# Engineering an antibody Fv against a GCN5-related N-acetyltransferase

The target is a GCN5-related N-acetyltransferase from Bacillota.

Target sequence: MFHLTILDAICQLASEFTDTVGIGVGLNANYGKAQRLYVKHGFIPDGSGVWYRGCSLPVGAKAYNDDELALYFTKKL

Starting Fv, numbered sequentially along each chain: VH: QVQLVQSGAEVKKPGASVKVSCKAFGYDFLYQAIHWVRQAPGQGLEWVGWISLKFGKTNYAQKFQGRVTMTRDTSISTAYMELSRLRSDDTAVYYCARPEGPDQGPDIWGQGTMVTVSS VL: DIQMTQSPSSVSASVGDRVTIACRASESVDDWLNWYQQRPGKAPQLLIYAASNIQSGVPSRFSGSGSGTDFTLTINSLQPEDFATYYCQQDLGRTETFGGGTKLEIK

Here is the predicted structure of the unmutated complex.
């Protein structure tokens, strides 16, 4: 409930300035609830693939499954 | 040709701020981070932090937290590092550098920018 | 922060010698350890990444080994251009850290 209220407010405020909002979401299990929440609110992957420590992660490259391993989502407002 | 080109030397007084630029050429600069590394005269290398160029996410060394700000302008393929409340021990050459990917060290380095802090 | 200790701080050697430089981390960095060469007045150059992978364009006389906390850079048959300062760097931690450097001087 608290997260839904904040997310709704962020989207309402952003719609005054842009037609798209983006967010990065961690991939490890600690972010599973956040991932589901954003999908339920119309966020979808932005198509840029996996990122690690500020870089696009090349296919076949290694990374730790830590909090820096992320996927980016966008939503049209 | 892949390269990073930095802004020119700066002389500053204690308490001032400096902003160094780093312009990327020859590659799609959004897909790699830019690291900043400094080297005081006669001293070793010291990591300052990195910035994600596409998203603007930053990660700073603890020593610089609260004094350093890294930004970028994606329209001109340029990263910036600003260091505030300068003191004499901030005198150093400041390098920007790019790793090819997150599992490698930086392989492309700028030429360095000398920042001198003196009264 | 993970502390990186290099030894020795300097070494004198002759062309043709084999030199080893050690780097120790205060806690395990697995194989997330890089080596750099810096010639006077120049930016650093990446030599070795992930402890043992030789960067493209680096001569085969350079090699890296180790994992965990103890790492070694080896230079076989020193050449005149190898007289420089060498740095190790860990990039496993949230913050990255360099060793203090090892200056390789001509004897």
């Amino acid at each position: 409930m608290f997260h839904l209220t904040i997310l709704d407010a962020i989207c309402q405020l952003a719609s005054e300035f842009t037609d798209t909002v983006g967010i990065g979401v961690g991939l490890n299990a600690n972010y599973g609830k956040a991932q589901r929440l954003y999908v339920k609110h119309g966020f979808i992957p932005d198509g840029s693939g996996v990122w690690y420590r500020g870089c696009s992660l090349p296919v076949g490259a290694k990374a730790y499954n830590d909090d820096e391993l992320a996927l980016y989502f966008t939503k049209k407002l | 040709q892949v390269q990073l080109v930095q802004s020119g030397a700066e002389v500053k007084k204690p308490g001032a701020s400096v902003k160094v630029s780093c312009k990327a050429f020859g590659y799609d600069f959004l897909y790699q981070a830019i690291h900043w590394v400094r080297q005081a005269p006669g001293q070793g290398l010291e990591w300052v932090g990195w910035i994600s160029l596409k998203f603007g996410k930053t990660n700073y060394a603890q020593k610089f937290q609260g004094r350093v700000t890294m930004t970028r302008d994606t329209s001109i393929s340029t990263a910036y590092m600003e260091l505030s409340r300068l003191r004499s021990d901030d005198t150093a050459v400041y390098y920007c550098a790019r790793p090819e990917g997150p599992d490698q060290g930086p392989d492309i380095w700028g030429q360095g920018t000398m920042v001198t802090v003196s009264s | 922060d993970i502390q990186m200790t290099q030894s020795p701080s300097s070494v004198s050697a002759s062309v043709g010698d084999r030199v080893t430089i050690a780097c120790r981390a205060s806690e395990s960095v697995d194989d997330w350890l890089n080596w750099y060469q810096q010639r006077p007045g120049k930016a650093p150059q990446l030599l070795i990444y992930a402890a043992s992978n030789i960067q493209s364009g680096v001569p085969s006389r350079f090699s890296g080994s180790g994992s965990g906390t103890d790492f070694t850079l080896t230079i076989n048959s020193l050449q005149p251009e190898d007289f420089a300062t060498y740095y190790c760097q860990q990039d496993l931690g949230r913050t990255e850290t360099f060793g203090g450097g090892t200056k390789l001087e001509i004897k």

All structures and mutation effects here are computed predictions, not experimental measurements.

## Heavy-chain CDR-H2 and the CDR3 loops

Variant 1, heavy-chain F55L + G101N, is inferior by the score to the starting design, which serves as the reference. In CDR-H2, Phe55 rests against target Trp51 and Tyr72, while Gly101 in CDR-H3 only grazes target Cys55. Leucine may cover the aromatic pair less well, but the variant cannot be placed reliably, so its contacts are unknown.

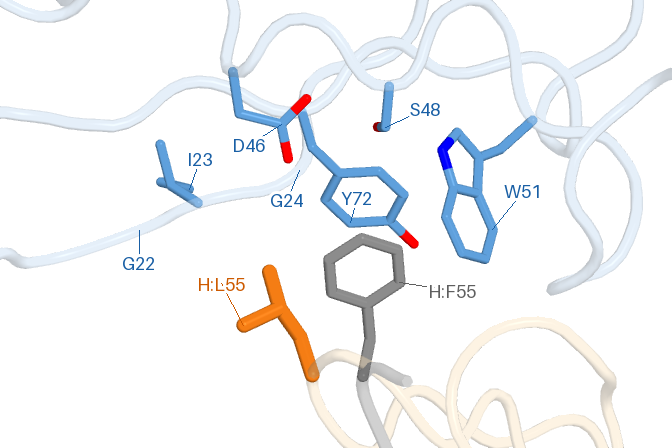
Heavy-chain F55L near target Trp51 and Tyr72, with the old side chain gray, the new one orange and target residues blue. Each close-up shows one of several predicted models, with close polar atoms joined by dashes; the text follows the consensus of the predictions, so the two can differ.

Variant 2, heavy-chain F55L + G101R, is predicted to be deleterious. With arginine in place of asparagine at 101, the binding mode is again uncertain. The shared loss of the Phe55 ring is a plausible cause, although both variants also replace a flexible glycine.

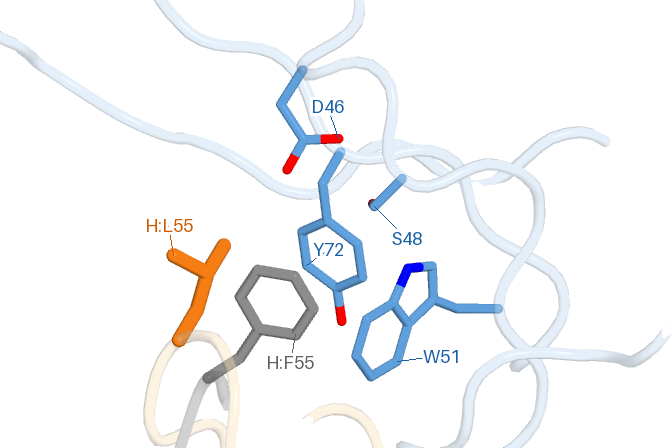
Heavy-chain F55L beside target Asp46, Ser48, Trp51 and Tyr72.

Variant 3, heavy-chain F55Y + light-chain L92Y, is predicted to be advantageous and becomes the reference. Heavy-chain Tyr55 keeps the packing against target Trp51 and Tyr72, and its hydroxyl adds hydrogen bonds to target Asp46 and Ser48. In CDR-L3, Tyr92 does what leucine did, lying against target Tyr64 while its backbone bonds to target Arg53. The new hydrogen bonds are the likeliest explanation, though neither mutation is tested alone.

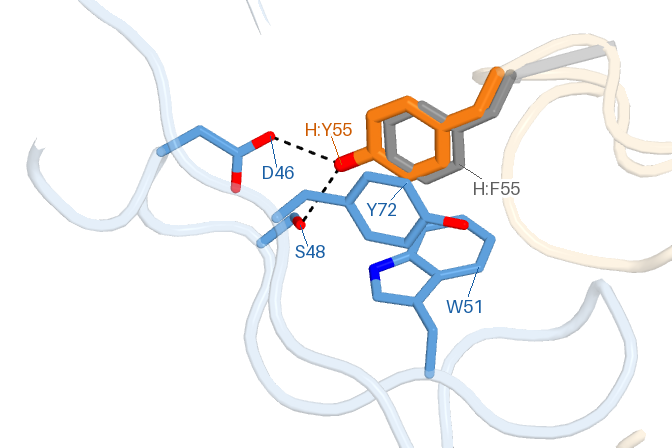
Heavy-chain F55Y with target Asp46, Ser48, Trp51 and Tyr72.

Variant 4, heavy-chain P99E + light-chain Y92V, is predicted to be severely damaging. Heavy-chain Pro99 hardly reaches target Cys55, but its rigidity may shape CDR-H3. Valine at light-chain 92 would offer target Tyr64 less surface than tyrosine does. Without a dependable model of the complex, both explanations remain inferences.

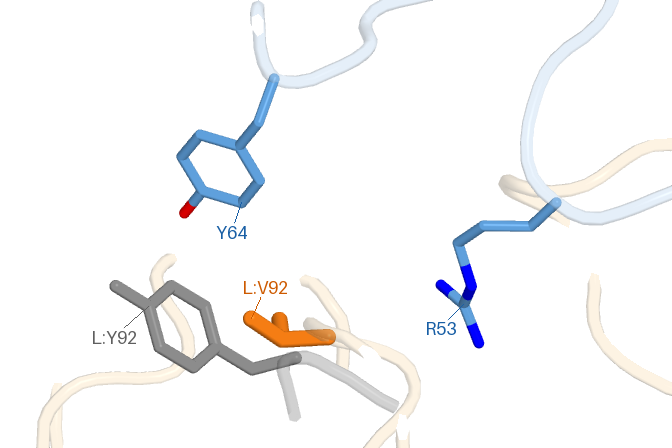
Light-chain Y92V near target Arg53 and Tyr64.

## Heavy-chain CDR-H1 and the surrounding loops

Variant 5, heavy-chain Y31K + Q32H, is far inferior by the score. In the reference, Tyr31 of CDR-H1 touches target Trp51 and Ser56 and shares a backbone hydrogen bond with the latter. Its neighbor Gln32 brushes target Gly54 and Cys55. The variant has no trustworthy placement, so contacts cannot show which mutation costs more.

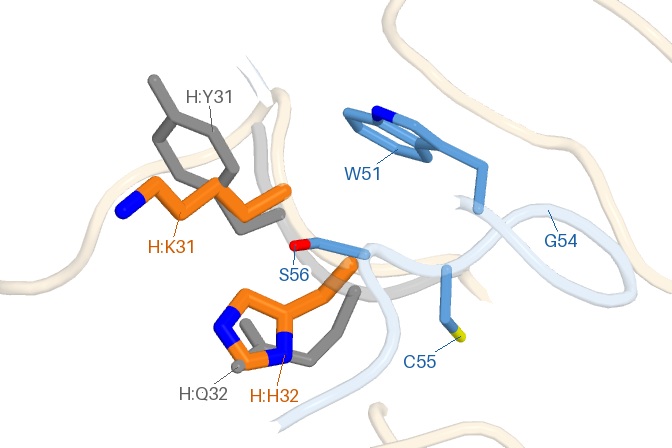
Heavy-chain Y31K + Q32H beside target Trp51, Gly54, Cys55 and Ser56.

Variant 6, heavy-chain Y31K + light-chain G93S, is predicted to be deleterious. Heavy-chain Lys31 keeps the packing and backbone bond with target Ser56 but gives up target Trp51. Light-chain Ser93 loses the backbone hydrogen bond that glycine made to target Arg53, perhaps because glycine permits a loop shape that serine disfavors. A new salt bridge between light-chain Arg94 and target Glu68 does not compensate.

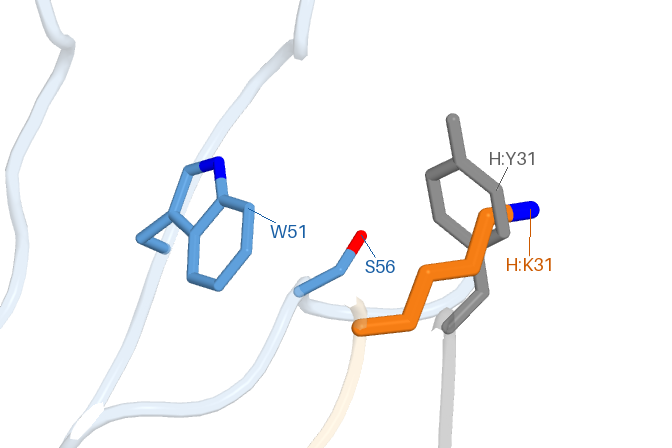
Heavy-chain Y31K with target Trp51 and Ser56.

Variant 7, heavy-chain Y31K + K54R + G101S + light-chain E96W, is superior by the score, and all four mutations pass into the reference. On the heavy chain, Lys31 again holds only target Ser56, Arg54 lies against target Trp51 as lysine did, and Ser101 now meets target Pro58. Light-chain position 96 makes no lasting target contact before or after.

Nearby, heavy-chain Asp103 gains packing against target Ala61 and Lys62 and a hydrogen bond to the Lys62 backbone, while heavy-chain Lys57 loses its salt bridge to target Glu68. A closer fit of CDR-H3 may outweigh the losses, and Y31K may simply be carried along.

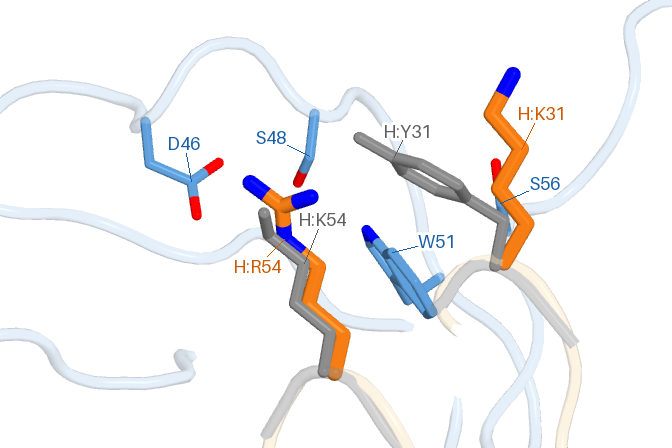
Heavy-chain Y31K + K54R near target Asp46, Ser48, Trp51 and Ser56.

## The CDR-H2 patch and the target's Gly54 to Tyr64 loop

Variant 8, heavy-chain S52L + light-chain W32D, is predicted to be highly damaging. In the reference, the small heavy-chain Ser52 sits against target Gly54. Trp32 in CDR-L1 spans target Lys62, Ala63 and Tyr64 and hydrogen-bonds to that tyrosine. Aspartate would remove this broad surface, and leucine might crowd the target loop, but the modelled complex is too uncertain to confirm either idea.

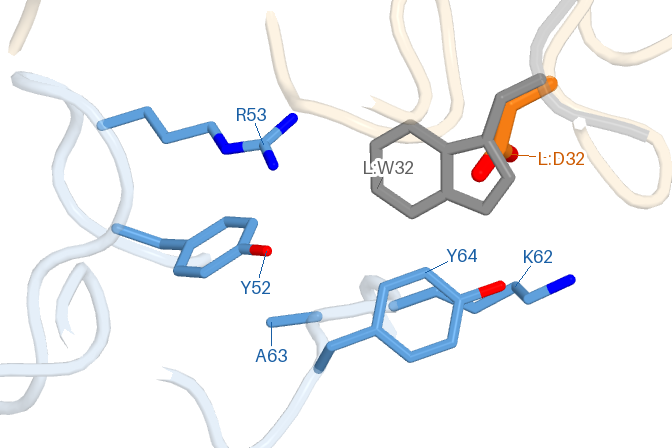
Light-chain W32D, overlaid on the reference pose, with target Tyr52, Lys62, Ala63 and Tyr64.

Variant 9, heavy-chain Q32H + R54K + Y55F + light-chain G93S, is inferior by the score. Heavy-chain Phe55 preserves the aromatic packing but, lacking a hydroxyl, loses the bonds to target Asp46 and Ser48. Light-chain Ser93 again drops the bond to target Arg53, heavy-chain His32 remains marginal, and heavy-chain Ala33 loses its packing and backbone bond with target Gly54. These losses apparently outweigh a new salt bridge from heavy-chain Lys54 to target Asp46 and a hydrogen bond from heavy-chain Ser52 to target Gly54.

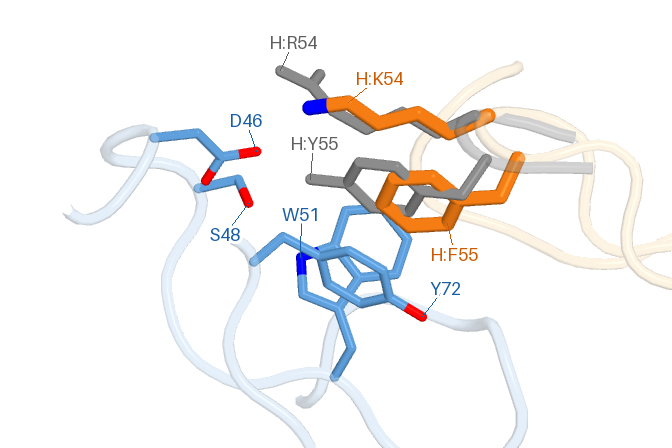
Heavy-chain R54K + Y55F beside target Asp46, Ser48, Trp51 and Tyr72.

Variant 10, heavy-chain S52T + Y55V, is predicted to be damaging. Thr52 still touches target Gly54, but the short Val55 retains only target Tyr72, losing Trp51 and the hydrogen bonds. Heavy-chain Arg54 picks up target Asp46 and Tyr72, yet heavy-chain Ala33 and Trp50 both lose target Gly54. This suggests that the disturbance spreads beyond the mutated sites.

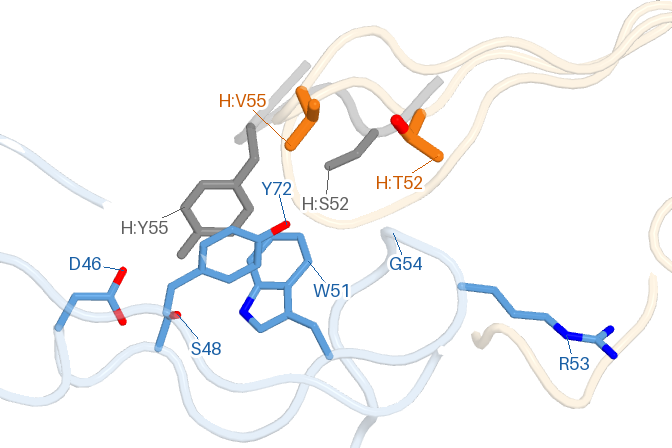
Heavy-chain S52T + Y55V among target Asp46, Ser48, Trp51, Gly54 and Tyr72.

Variant 11, heavy-chain Y55K + D103Y, is predicted to be strongly deleterious. Lysine at 55 could in principle pair with target Asp46, but it has no ring to set against target Trp51 and Tyr72. Tyrosine at 103 may be too bulky where aspartate approaches the backbone of target Lys62. No reliable binding mode emerges to separate these possibilities.

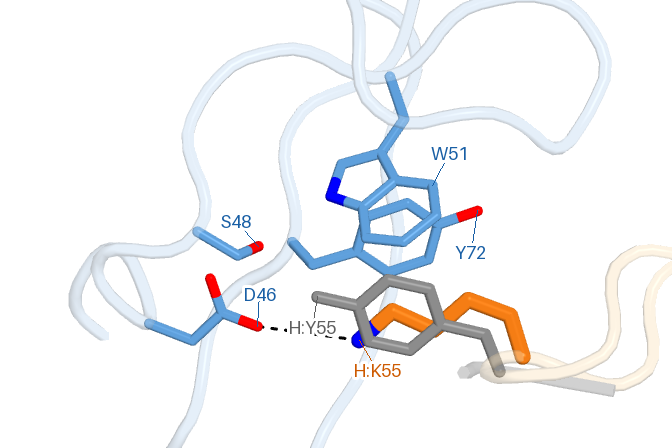
Heavy-chain Y55K near target Asp46, Ser48, Trp51 and Tyr72.

Variant 12, heavy-chain Y55L + light-chain Y92I, is greatly inferior by the score. Light-chain Ile92 maintains the contacts with target Arg53 and Tyr64, whereas heavy-chain Leu55 keeps only target Tyr72. Heavy-chain Arg54 takes over target Asp46 and Ser48 and reaches Tyr72, but heavy-chain Ala33 and Ser52 part from target Gly54. The contacts point toward position 55, although losing the light-chain ring may contribute.

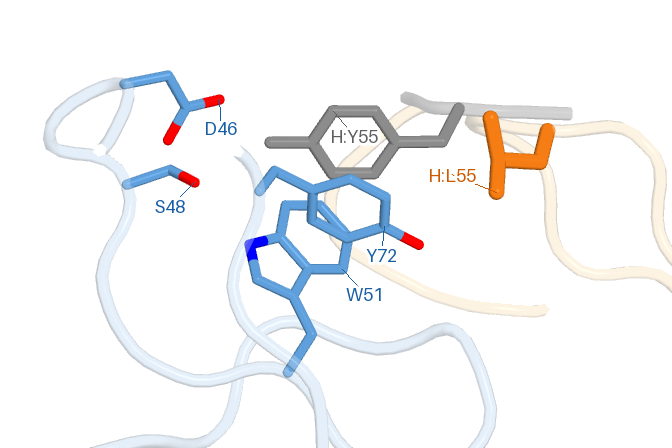
Heavy-chain Y55L with target Asp46, Ser48, Trp51 and Tyr72.

Variant 13, heavy-chain K31F + S52N, is predicted to be neutral, so the reference stands. Phe31 keeps the interactions with target Ser56, Asn52 stays against target Gly54, and both add packing on target Trp51. The contacts do not explain why this extra packing brings no gain.

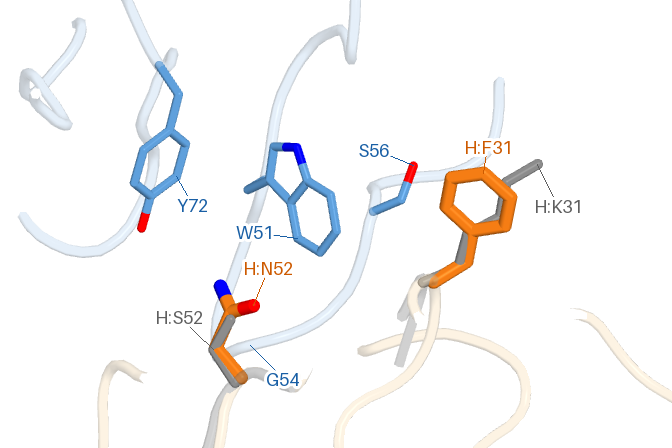
Heavy-chain K31F + S52N beside target Trp51, Gly54, Ser56 and Tyr72.

Variant 14, heavy-chain R54F + Y55M, is predicted to be severely deleterious. Phe54 now touches target Trp51 and Tyr72, while Met55 holds only Tyr72, and neither supplies the hydrogen bonds to target Asp46 and Ser48. Heavy-chain Ala33 again loses target Gly54, although heavy-chain Ser52 bonds to that glycine and heavy-chain Lys57 regains target Glu68. A ring at the neighboring position seems a poor substitute for heavy-chain Tyr55.

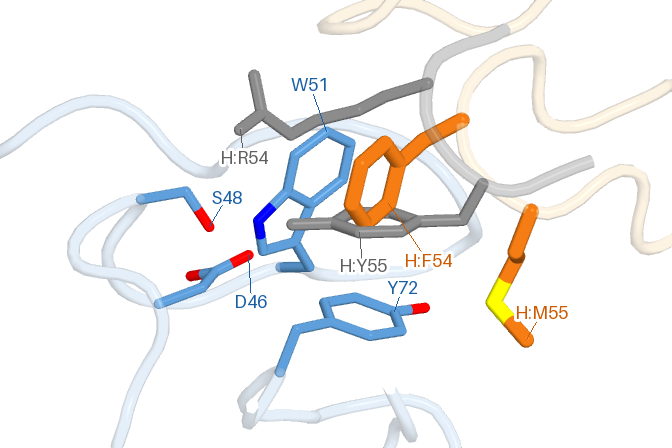
Heavy-chain R54F + Y55M near target Asp46, Ser48, Trp51 and Tyr72.

## Heavy-chain CDR-H3 and light-chain CDR-L3

Variant 15, heavy-chain P106L + light-chain D91Y, is predicted to be beneficial and becomes the reference. Neither proline nor leucine at heavy-chain 106 makes a persistent target contact, and light-chain Tyr91 bonds to target Arg53 through its backbone just as aspartate did. The contact gained lies elsewhere, between light-chain Trp32 and target Tyr52. The benefit may therefore be indirect, through better support of the binding loops, and cannot be assigned to either mutation.

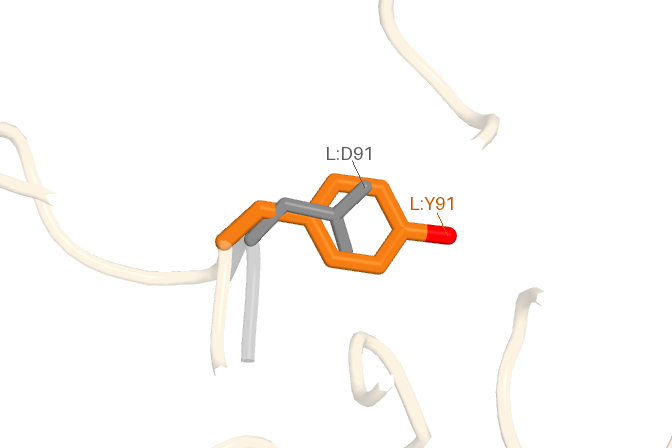
Light-chain D91Y, with no target residue near enough to be drawn.

## What this target wants from a binder

Variant 15 is the best design overall, far superior to the start by the score, with a confidently modelled interface. It carries heavy-chain Y31K + K54R + F55Y + G101S + P106L and light-chain D91Y + L92Y + E96W.

Final Fv: VH: QVQLVQSGAEVKKPGASVKVSCKAFGYDFLKQAIHWVRQAPGQGLEWVGWISLRYGKTNYAQKFQGRVTMTRDTSISTAYMELSRLRSDDTAVYYCARPESPDQGLDIWGQGTMVTVSS VL: DIQMTQSPSSVSASVGDRVTIACRASESVDDWLNWYQQRPGKAPQLLIYAASNIQSGVPSRFSGSGSGTDFTLTINSLQPEDFATYYCQQYYGRTWTFGGGTKLEIK

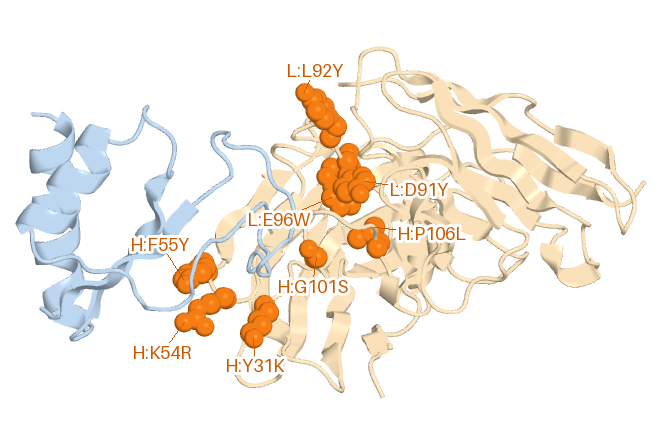
The whole final complex, with the target pale blue, the binder pale orange and side chains that differ from the start as orange spheres.

The predictions most consistently favor tyrosine at heavy-chain 55, where its ring meets target Trp51 and Tyr72 and its hydroxyl reaches target Asp46 and Ser48. Every variant that replaces it is inferior, though each also carries other mutations.

Along the target loop, the models favor preserving backbone hydrogen bonds: heavy-chain 31 to target Ser56, heavy-chain Ala33 to target Gly54, and light-chain 91 to 93 to target Arg53. Heavy-chain 31 appears to accept lysine or an aromatic residue, whereas light-chain 93 seems best left as glycine. Heavy-chain Trp50 and a compact polar residue at heavy-chain 52 cover target Gly54.

Farther along, the favored design sets heavy-chain Ser101 against target Pro58, heavy-chain Pro102 against target Tyr52, Cys55 and Leu57, and heavy-chain Asp103 against target Lys62. The rings of light-chain Trp32 and Tyr92 meet target Tyr64, which also hydrogen-bonds to light-chain Asp30.

The predictions argue against aliphatic or charged replacements at heavy-chain 55. More tentatively, they discourage removing the rings at light-chain 32 and 92, placing glutamate at heavy-chain 99, or putting bulky hydrophobic side chains at heavy-chain 52 and 103.